Q: The target is a DKNYY domain-containing protein from Burkholderia anthina.

Target sequence: MPQPLLQDTRHPDYAIAGGTVIRRADGKPLQVDVPASEFRVLHPMFLRAGDKLFFGRRPVSTKRVHLPTLEFIDDDFTRDRQHAYLVGHVSLVEIDGADPATFRVVEPGTAQDATRRYDARTLRDATAPRD

Starting minibinder: MTNDEYLEKYFNKLAKKYDKPLVEKAIDNAYDELVEIMPNVDDLEKSAKKFLKLFDKHFAKLLKKQ

The two are predicted to dock like this:
Amino acid sequence: MPQPLLQDTRHPDYAIAGGTVIRRADGKPLQVDVPASEFRVLHPMFLRAGDKLFFGRRPVSTKRVHLPTLEFIDDDFTRDRQHAYLVGHVSLVEIDGADPATFRVVEPGTAQDATRRYDARTLRDATAPRD
Amino acid sequence: MTNDEYLEKYFNKLAKKYDKPLVEKAIDNAYDELVEIMPNVDDLEKSAKKFLKLFDKHFAKLLKKQ
Repeated sequence: MPQPLLQDTRHPDYAIAGGTVIRRADGKPLQVDVPASEFRVLHPMFLRAGDKLFFGRRPVSTKRVHLPTLEFIDDDFTRDRQHAYLVGHVSLVEIDGADPATFRVVEPGTAQDATRRYDARTLRDATAPRD
Repeated sequence: MTNDEYLEKYFNKLAKKYDKPLVEKAIDNAYDELVEIMPNVDDLEKSAKKFLKLFDKHFAKLLKKQ
């Protein structure tokens, strides 16, 4: 599925004014060195700006994702060519052992691949420290 | 472990101990303030550290209101 341009959406945190991405909270320009035409909305909480990725209003690492193929499936899950991910509180959390080629959402909060079923609530609980 | 992985684990720990909507509200409040004060969005380490400090401040405020 093609990713919509920021200018074609109503993003909660950002808008475009005069070809520049601005922050809705104060109207100030977002200080990035990519043009507004390279901003893609992946999810209400994720924005791609060229080779940069924002979660909410802050930049996050792209070292663990294949950004060119990264796609959002629904509120809980994403995938790229290499991995499937849970959408966490502030980051993408790799789902250990998931097969991205067969990974799909079967109902809200539940995904599966060719071998296993994944529950978003259970995955979030498993990523928390036990202490 | 990256700063983002640390933050995710930290928030999951708090969400088990406290009311999840309270943790989420503090995250939202920290994002609102981070946008106002963070002039350089390309500095991942500073962004994550500042966000954590803002979260702790807002979470403490919300806990006092309970």

A: All structures and binding changes here come from computational predictions, not measurements.

Q: The first step makes N40D and D42P in a binder loop. N40 grazes target Q31, and D42 has no steady partner. I'm worried this might wreck binding. Should I be?

A: No, predicted binding improves greatly, and this becomes the reference. D40 still grazes target Q31, P42 brushes target P59, and the pose shifts, bringing binder N12 against target R124. Such light contacts hardly explain the gain. Proline may stiffen the loop, but neither mutation appears alone.

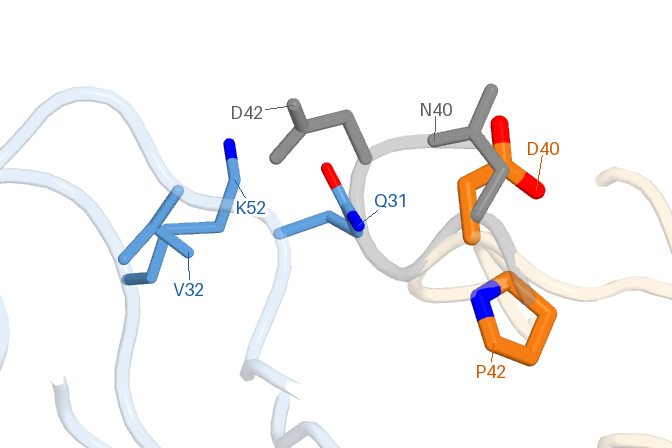
N40D and D42P near target Q31, V32 and K52, with old side chains gray, new ones orange and target residues blue. Only one of the repeated predictions is pictured each time, with dashes for its possible hydrogen bonds; a bond that most other predictions lack is treated as absent in the text.

Q: Next are V35A and D43S. V35 lightly touches target R23, and D43 forms a salt bridge with target K63. Is the effect on affinity positive, negative, or null?

A: Strongly negative in the prediction, so both are dropped. The model cannot place the binder with confidence. Losing a charge pair and some nonpolar surface together could be responsible.

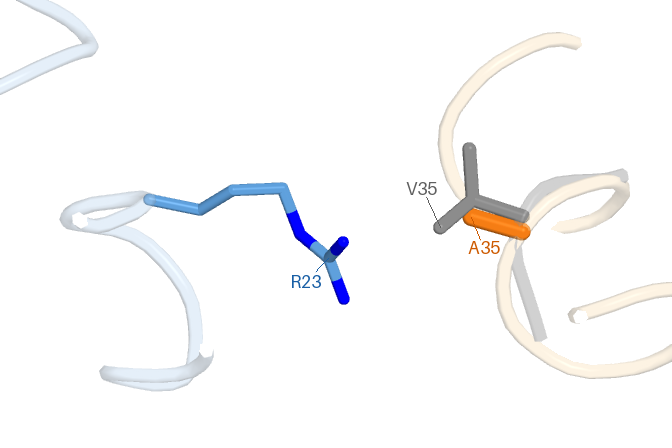
V35A overlaid on the reference pose, beside target R23.

Q: In the binder's first helix, N12 rests on target R124 and K16 on target D125. Verdict on N12P with K16E?

A: Predicted to be highly detrimental, and the reference stands. No reliable pose emerges. Proline lacks the backbone NH that a helix needs for hydrogen bonding, so it may distort this one, while E16 would bring a negative charge toward target D125.

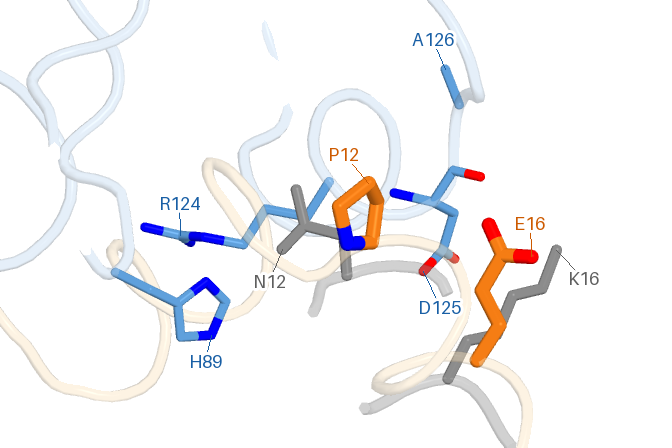
N12P and K16E overlaid on the reference pose, with target H89, R124, D125 and A126.

Q: Y31, in the binder's second helix, lies against target R58 and P59. L44, in the third, meets target V90. What do Y31Q and L44I do to affinity?

A: Nothing meaningful; predicted affinity holds steady, and neither is adopted. Q31 in the binder keeps target P59 but loses R58, and I44 still meets target V90. Isoleucine preserves leucine's size and greasiness, and the ring at 31 seems dispensable in this pairing.

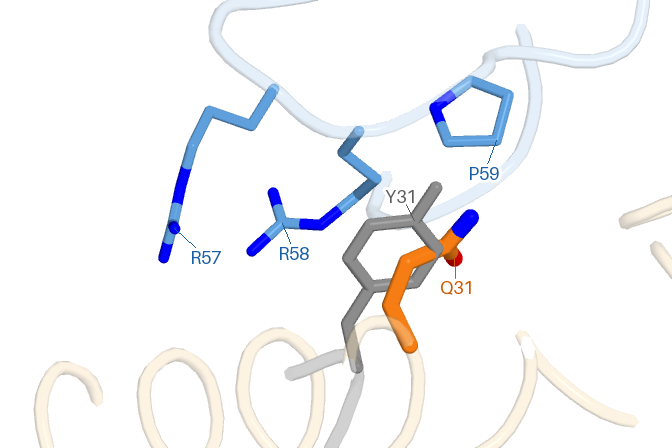
Y31Q beside target R57, R58 and P59.

Q: Binder D4 hydrogen-bonds to target S61, and N12 leans on target R124. Should I worry about D4T with N12K?

A: Yes, binding is predicted to worsen, so the reference is unchanged. T4 loses that bond and only skims target V90 and S91. K12 lies along target R124 and D125 and bonds to the R124 backbone. That may not repay the loss at 4, or a positive charge may sit poorly beside arginine.

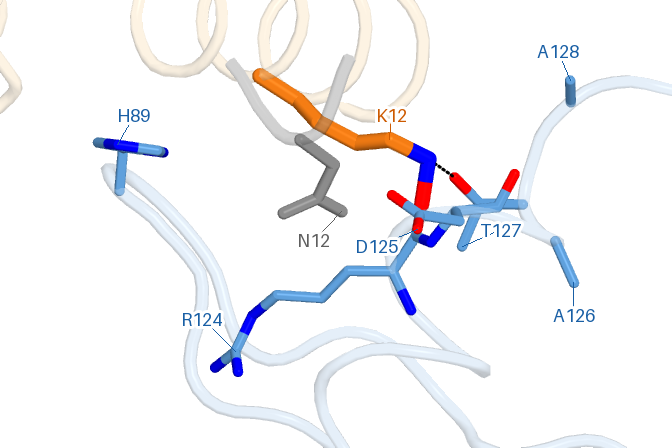
N12K with target H89 and R124 through A128.

Q: Now Y31H and V41I. Y31 covers target R58 and P59, while loop residue V41 touches target F54 and P59. Positive, negative, or null?

A: Very negative, by the model, and both are discarded. H31 only brushes target F55 and R58, I41 keeps just P59, and the binder shifts, taking N12 off target R124. Since glutamine at 31 was tolerated, losing tyrosine is probably not the whole explanation. Histidine itself or the bulkier I41 may disturb the fit.

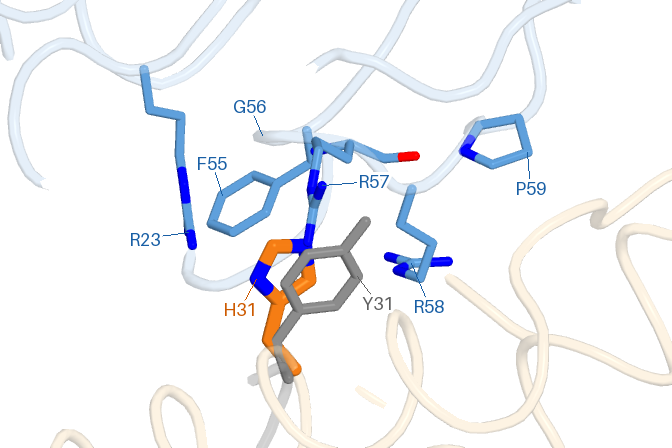
Y31H with target R23 and F55 through P59.

Q: Binder K9 sits against target T127, and F11 against target H89. Verdict on K9S with F11Y?

A: Severely detrimental in the model, so neither stays. The binder's placement becomes uncertain. Tyrosine's hydroxyl may not fit where phenylalanine sits, and serine has less reach than lysine and favors helices less.

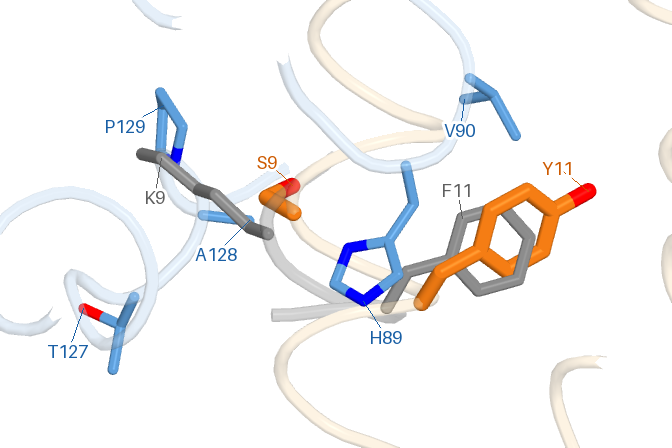
F11Y and K9S near target H89, V90, T127, A128 and P129.

Q: K46 and K49, in the binder's third helix, have no lasting contact with the target. What do K46D and K49P do to affinity?

A: They raise predicted affinity, and both enter the reference. D46 forms a salt bridge with target K63, and binder D4 gains one with target R64. Removing lysines and adding an acid plausibly suits this positively charged patch. P49 stays clear of the target, so its role is unexplained.

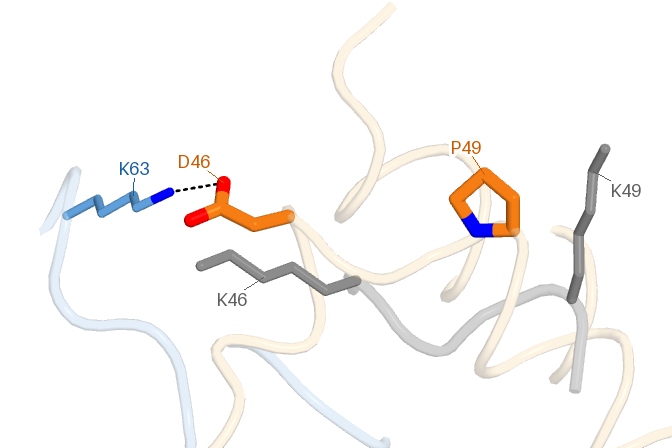
K46D and K49P, shown with target K63.

Q: Binder M1 has no steady partner, and K16 just reaches target D125. Might M1Q with K16E hurt binding?

A: No, the pair seems to leave predicted binding alone, and it is not kept. Q1 grazes target P129, and E16 sits near the like-charged target D125 at little apparent cost. This suggests that proline was the main trouble when K16E came with N12P.

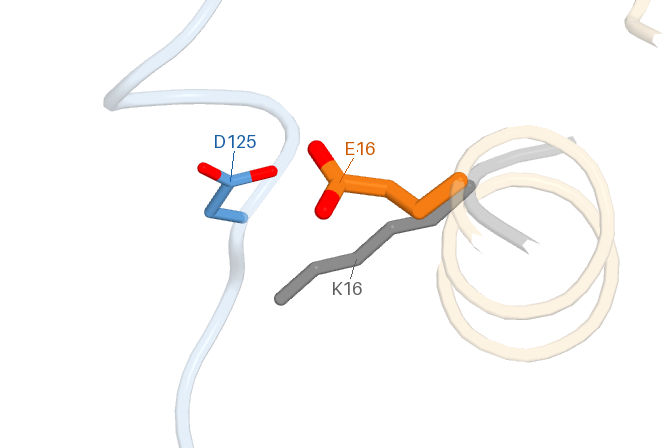
K16E beside target D125.

Q: N12 now hydrogen-bonds to target H89. So does E24, in the binder's second helix, which also makes a salt bridge with target R58. Is N12K with E24Y positive, negative, or null?

A: Heavily negative, as computed, and the reference holds. K12 turns to the backbone of target R124 and A126. Y24 lies against target R58 and H89 but makes neither the salt bridge nor the hydrogen bond. Giving up these polar links is a likely cost.

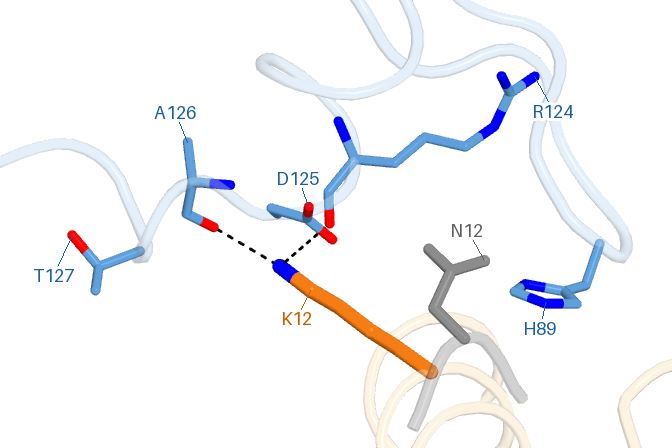
N12K with target H89 and R124 through T127.

Q: Binder I27 nestles against target R58 and H89, and L44 against target V90. Verdict on I27T with L44F?

A: Predicted to be very detrimental, so both are set aside. T27 loses target H89, while F44 touches target P59 and V90. Binder E24 also loses its bond to target H89, and binder D28 its salt bridge with target R58. A smaller, polar residue at 27 and a bulkier one at 44 may unsettle how these helices sit.

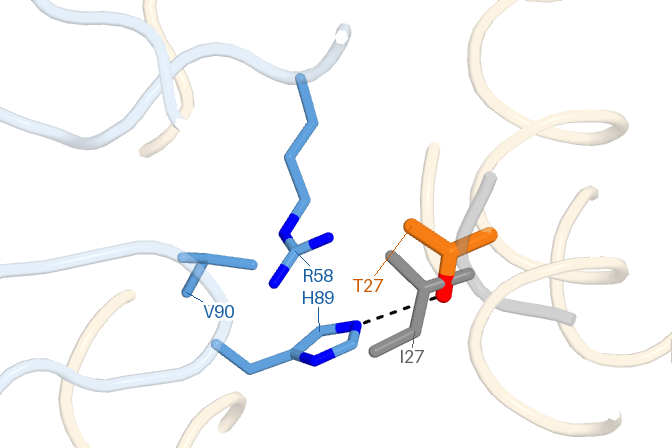
I27T with target R58, H89 and V90.

Q: Binder L7 contacts target V90, and N12 bonds to target H89. What do L7Y and N12W do to affinity?

A: They lower it sharply in the prediction, and neither is retained. Y7 has no steady target contact, and W12 rests on target R124 without the H89 bond. Either ring may be too large for its place.

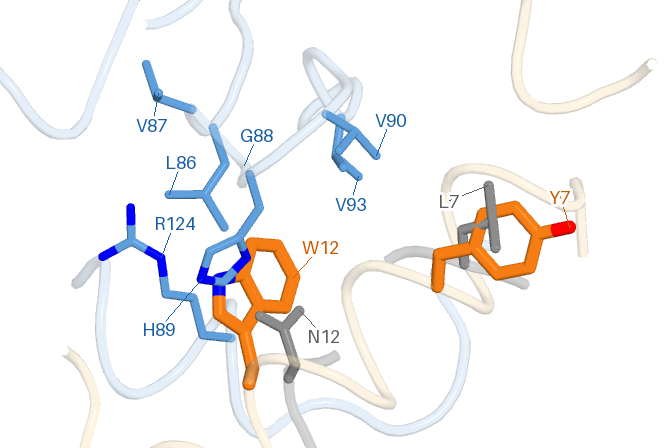
N12W and L7Y with target L86 through V90, V93 and R124.

Q: N12 has that bond to target H89, which binder A15 also grazes. Should I worry about N12F with A15G?

A: No, they are predicted to enhance binding and join the reference. F12 settles among target L86, G88, H89, V93, R124, T127 and A128, and binder K9 gains a bond to the target T127 backbone. G15 makes no steady contact. Burying a flat, nonpolar ring in this pocket probably outweighs the lost hydrogen bond, though glycine could contribute by making room.

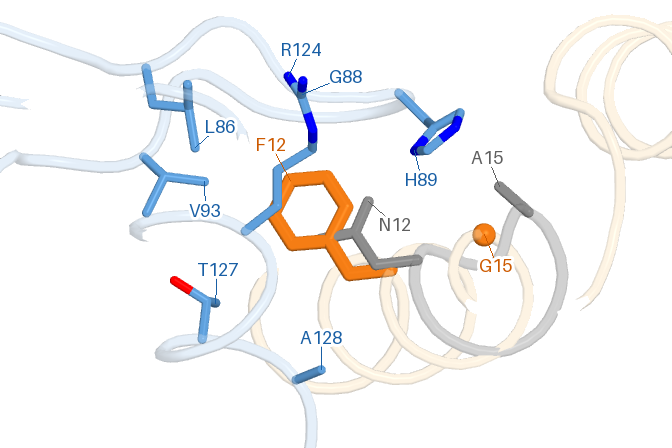
N12F and A15G with target L86, G88, H89, V93, R124, T127 and A128.

Q: Binder F11 lies on target H89 and V90, and F12 fills that pocket. Is F11M with F12L positive, negative, or null?

A: Markedly negative in the model, so both phenylalanines stay. M11 keeps only target H89, and L12 reaches only H89, T127 and A128. The replacements are still hydrophobic, which suggests that size and shape matter too.

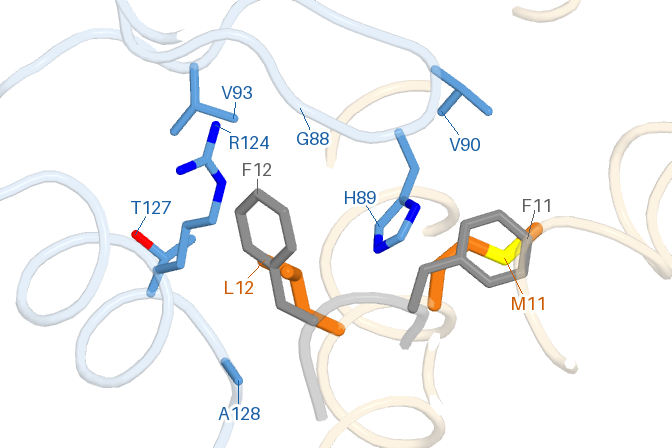
F12L and F11M with target G88, H89, V90, V93, R124, T127 and A128.

Q: Binder E8 lies along the target's G88 loop, bonding to the backbone of H89, V90 and S91 and the side chains of H89 and S91. Binder V35 touches target Q31. Verdict on E8R with V35A?

A: Strongly detrimental, by prediction, and both are dropped. No trustworthy pose remains. A carboxylate suits a loop offering hydrogen-bond donors, whereas arginine is a longer, positively charged donor itself. However, V35A also appeared in an earlier variant without a reliable pose, so it may share the blame.

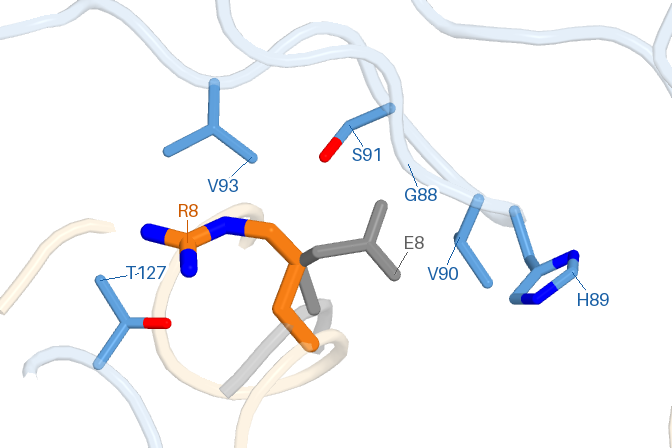
E8R with target G88 through S91, V93 and T127.

Q: With F11 on target H89 and V90, and binder V41 on target Q31, what do F11D and V41Q do to affinity?

A: Computed affinity falls steeply, and the reference remains. The model finds no convincing arrangement. Both mutations replace nonpolar side chains with polar ones, and burying aspartate against target V90 would probably be costly.

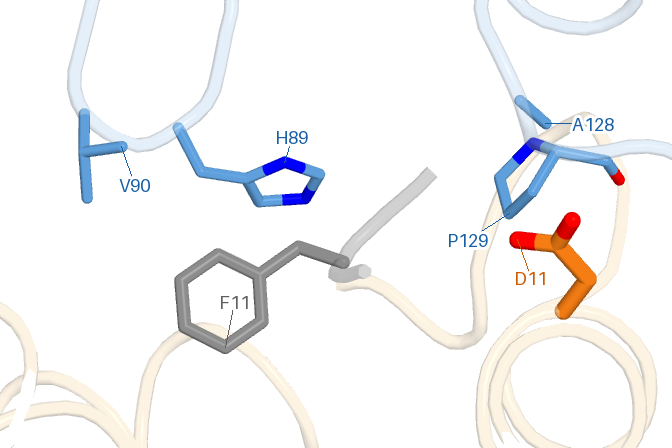
F11D overlaid on the reference pose, with target H89, V90, A128 and P129.

Q: E8 grips the target's H89 loop, and binder D43 now only brushes target K63. I'm worried about E8Q with D43E. Should I be?

A: Yes, predicted binding worsens, and neither is carried forward. Q8 keeps the backbone bonds but loses the one to the target S91 side chain, and binder K9 lets go of the target T127 backbone. E43 pairs with target K52. A neutral amide probably holds the loop less firmly than a carboxylate, though E43 may contribute.

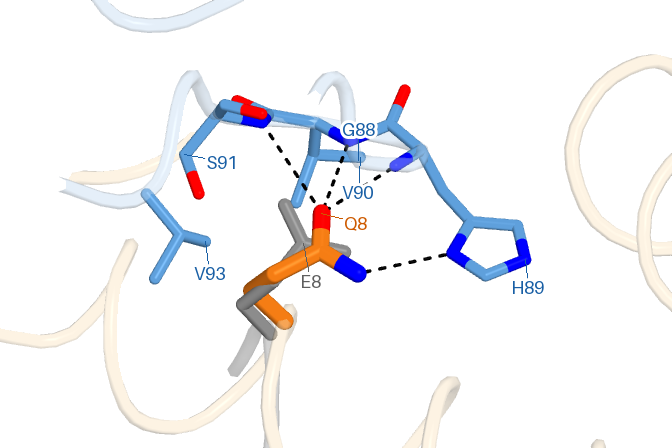
E8Q with target G88 through S91 and V93.

Q: F12 occupies the pocket between target H89 and R124, and V35 meets target Q31. Is F12W with V35Q positive, negative, or null?

A: Strongly negative in the prediction, so the reference stays. W12 keeps most of the pocket but loses target A128, and binder K9 and K16 lose their links to the target T127 backbone and D125. Q35 only skims target R23, L30 and Q31. Tryptophan may wedge the helix away, though losing valine could also matter.

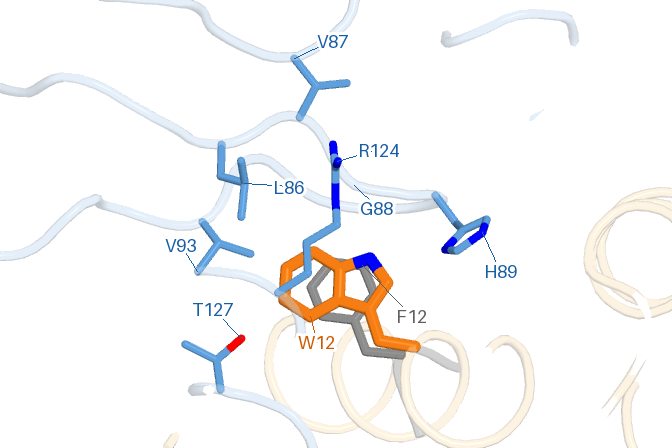
F12W with target L86 through H89, V93, R124 and T127.

Q: Which design comes out best?

A: The one carrying N12F, A15G, N40D, D42P, K46D and K49P. It is predicted to bind far better than the start, with a confidently modelled interface.

Final sequence: MTNDEYLEKYFFKLGKKYDKPLVEKAIDNAYDELVEIMPDVPDLEDSAPKFLKLFDKHFAKLLKKQ

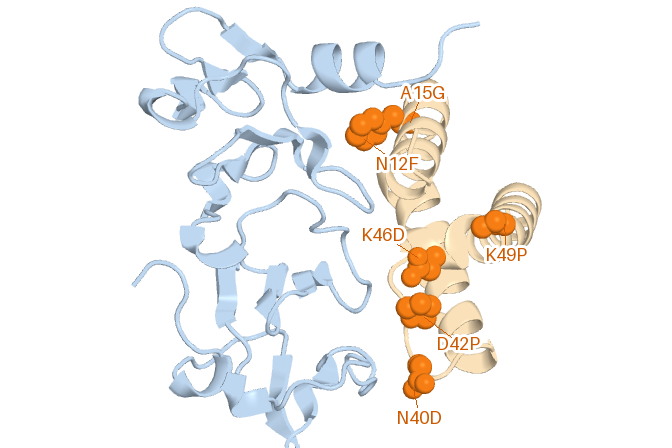
The final complex, with the target pale blue, the binder pale orange and side chains that differ from the start as orange spheres.

Q: What does this target want from a binder?

A: The predictions favor a first helix anchored around target H89, with glutamate at 8 bonding to that loop, phenylalanine at 11 against H89 and V90, and phenylalanine at 12 in the neighboring pocket. They also favor binder acids at 24 and 28 for target R58, and at 32 for target K28 and R57. Aliphatic side chains suit binder 27, 35, 41 and 44, while 1 and 16 look tolerant.

The loop pair D40 and P42 is worth keeping, as is D46 with P49, although the D46 salt bridge does not persist in the final model.

The predictions disfavor removing the charge at 8, replacing F11, putting proline, lysine, leucine or tryptophan at 12, and shrinking V35 or making it polar. Because every mutation came with a partner, these preferences for single positions remain inferences.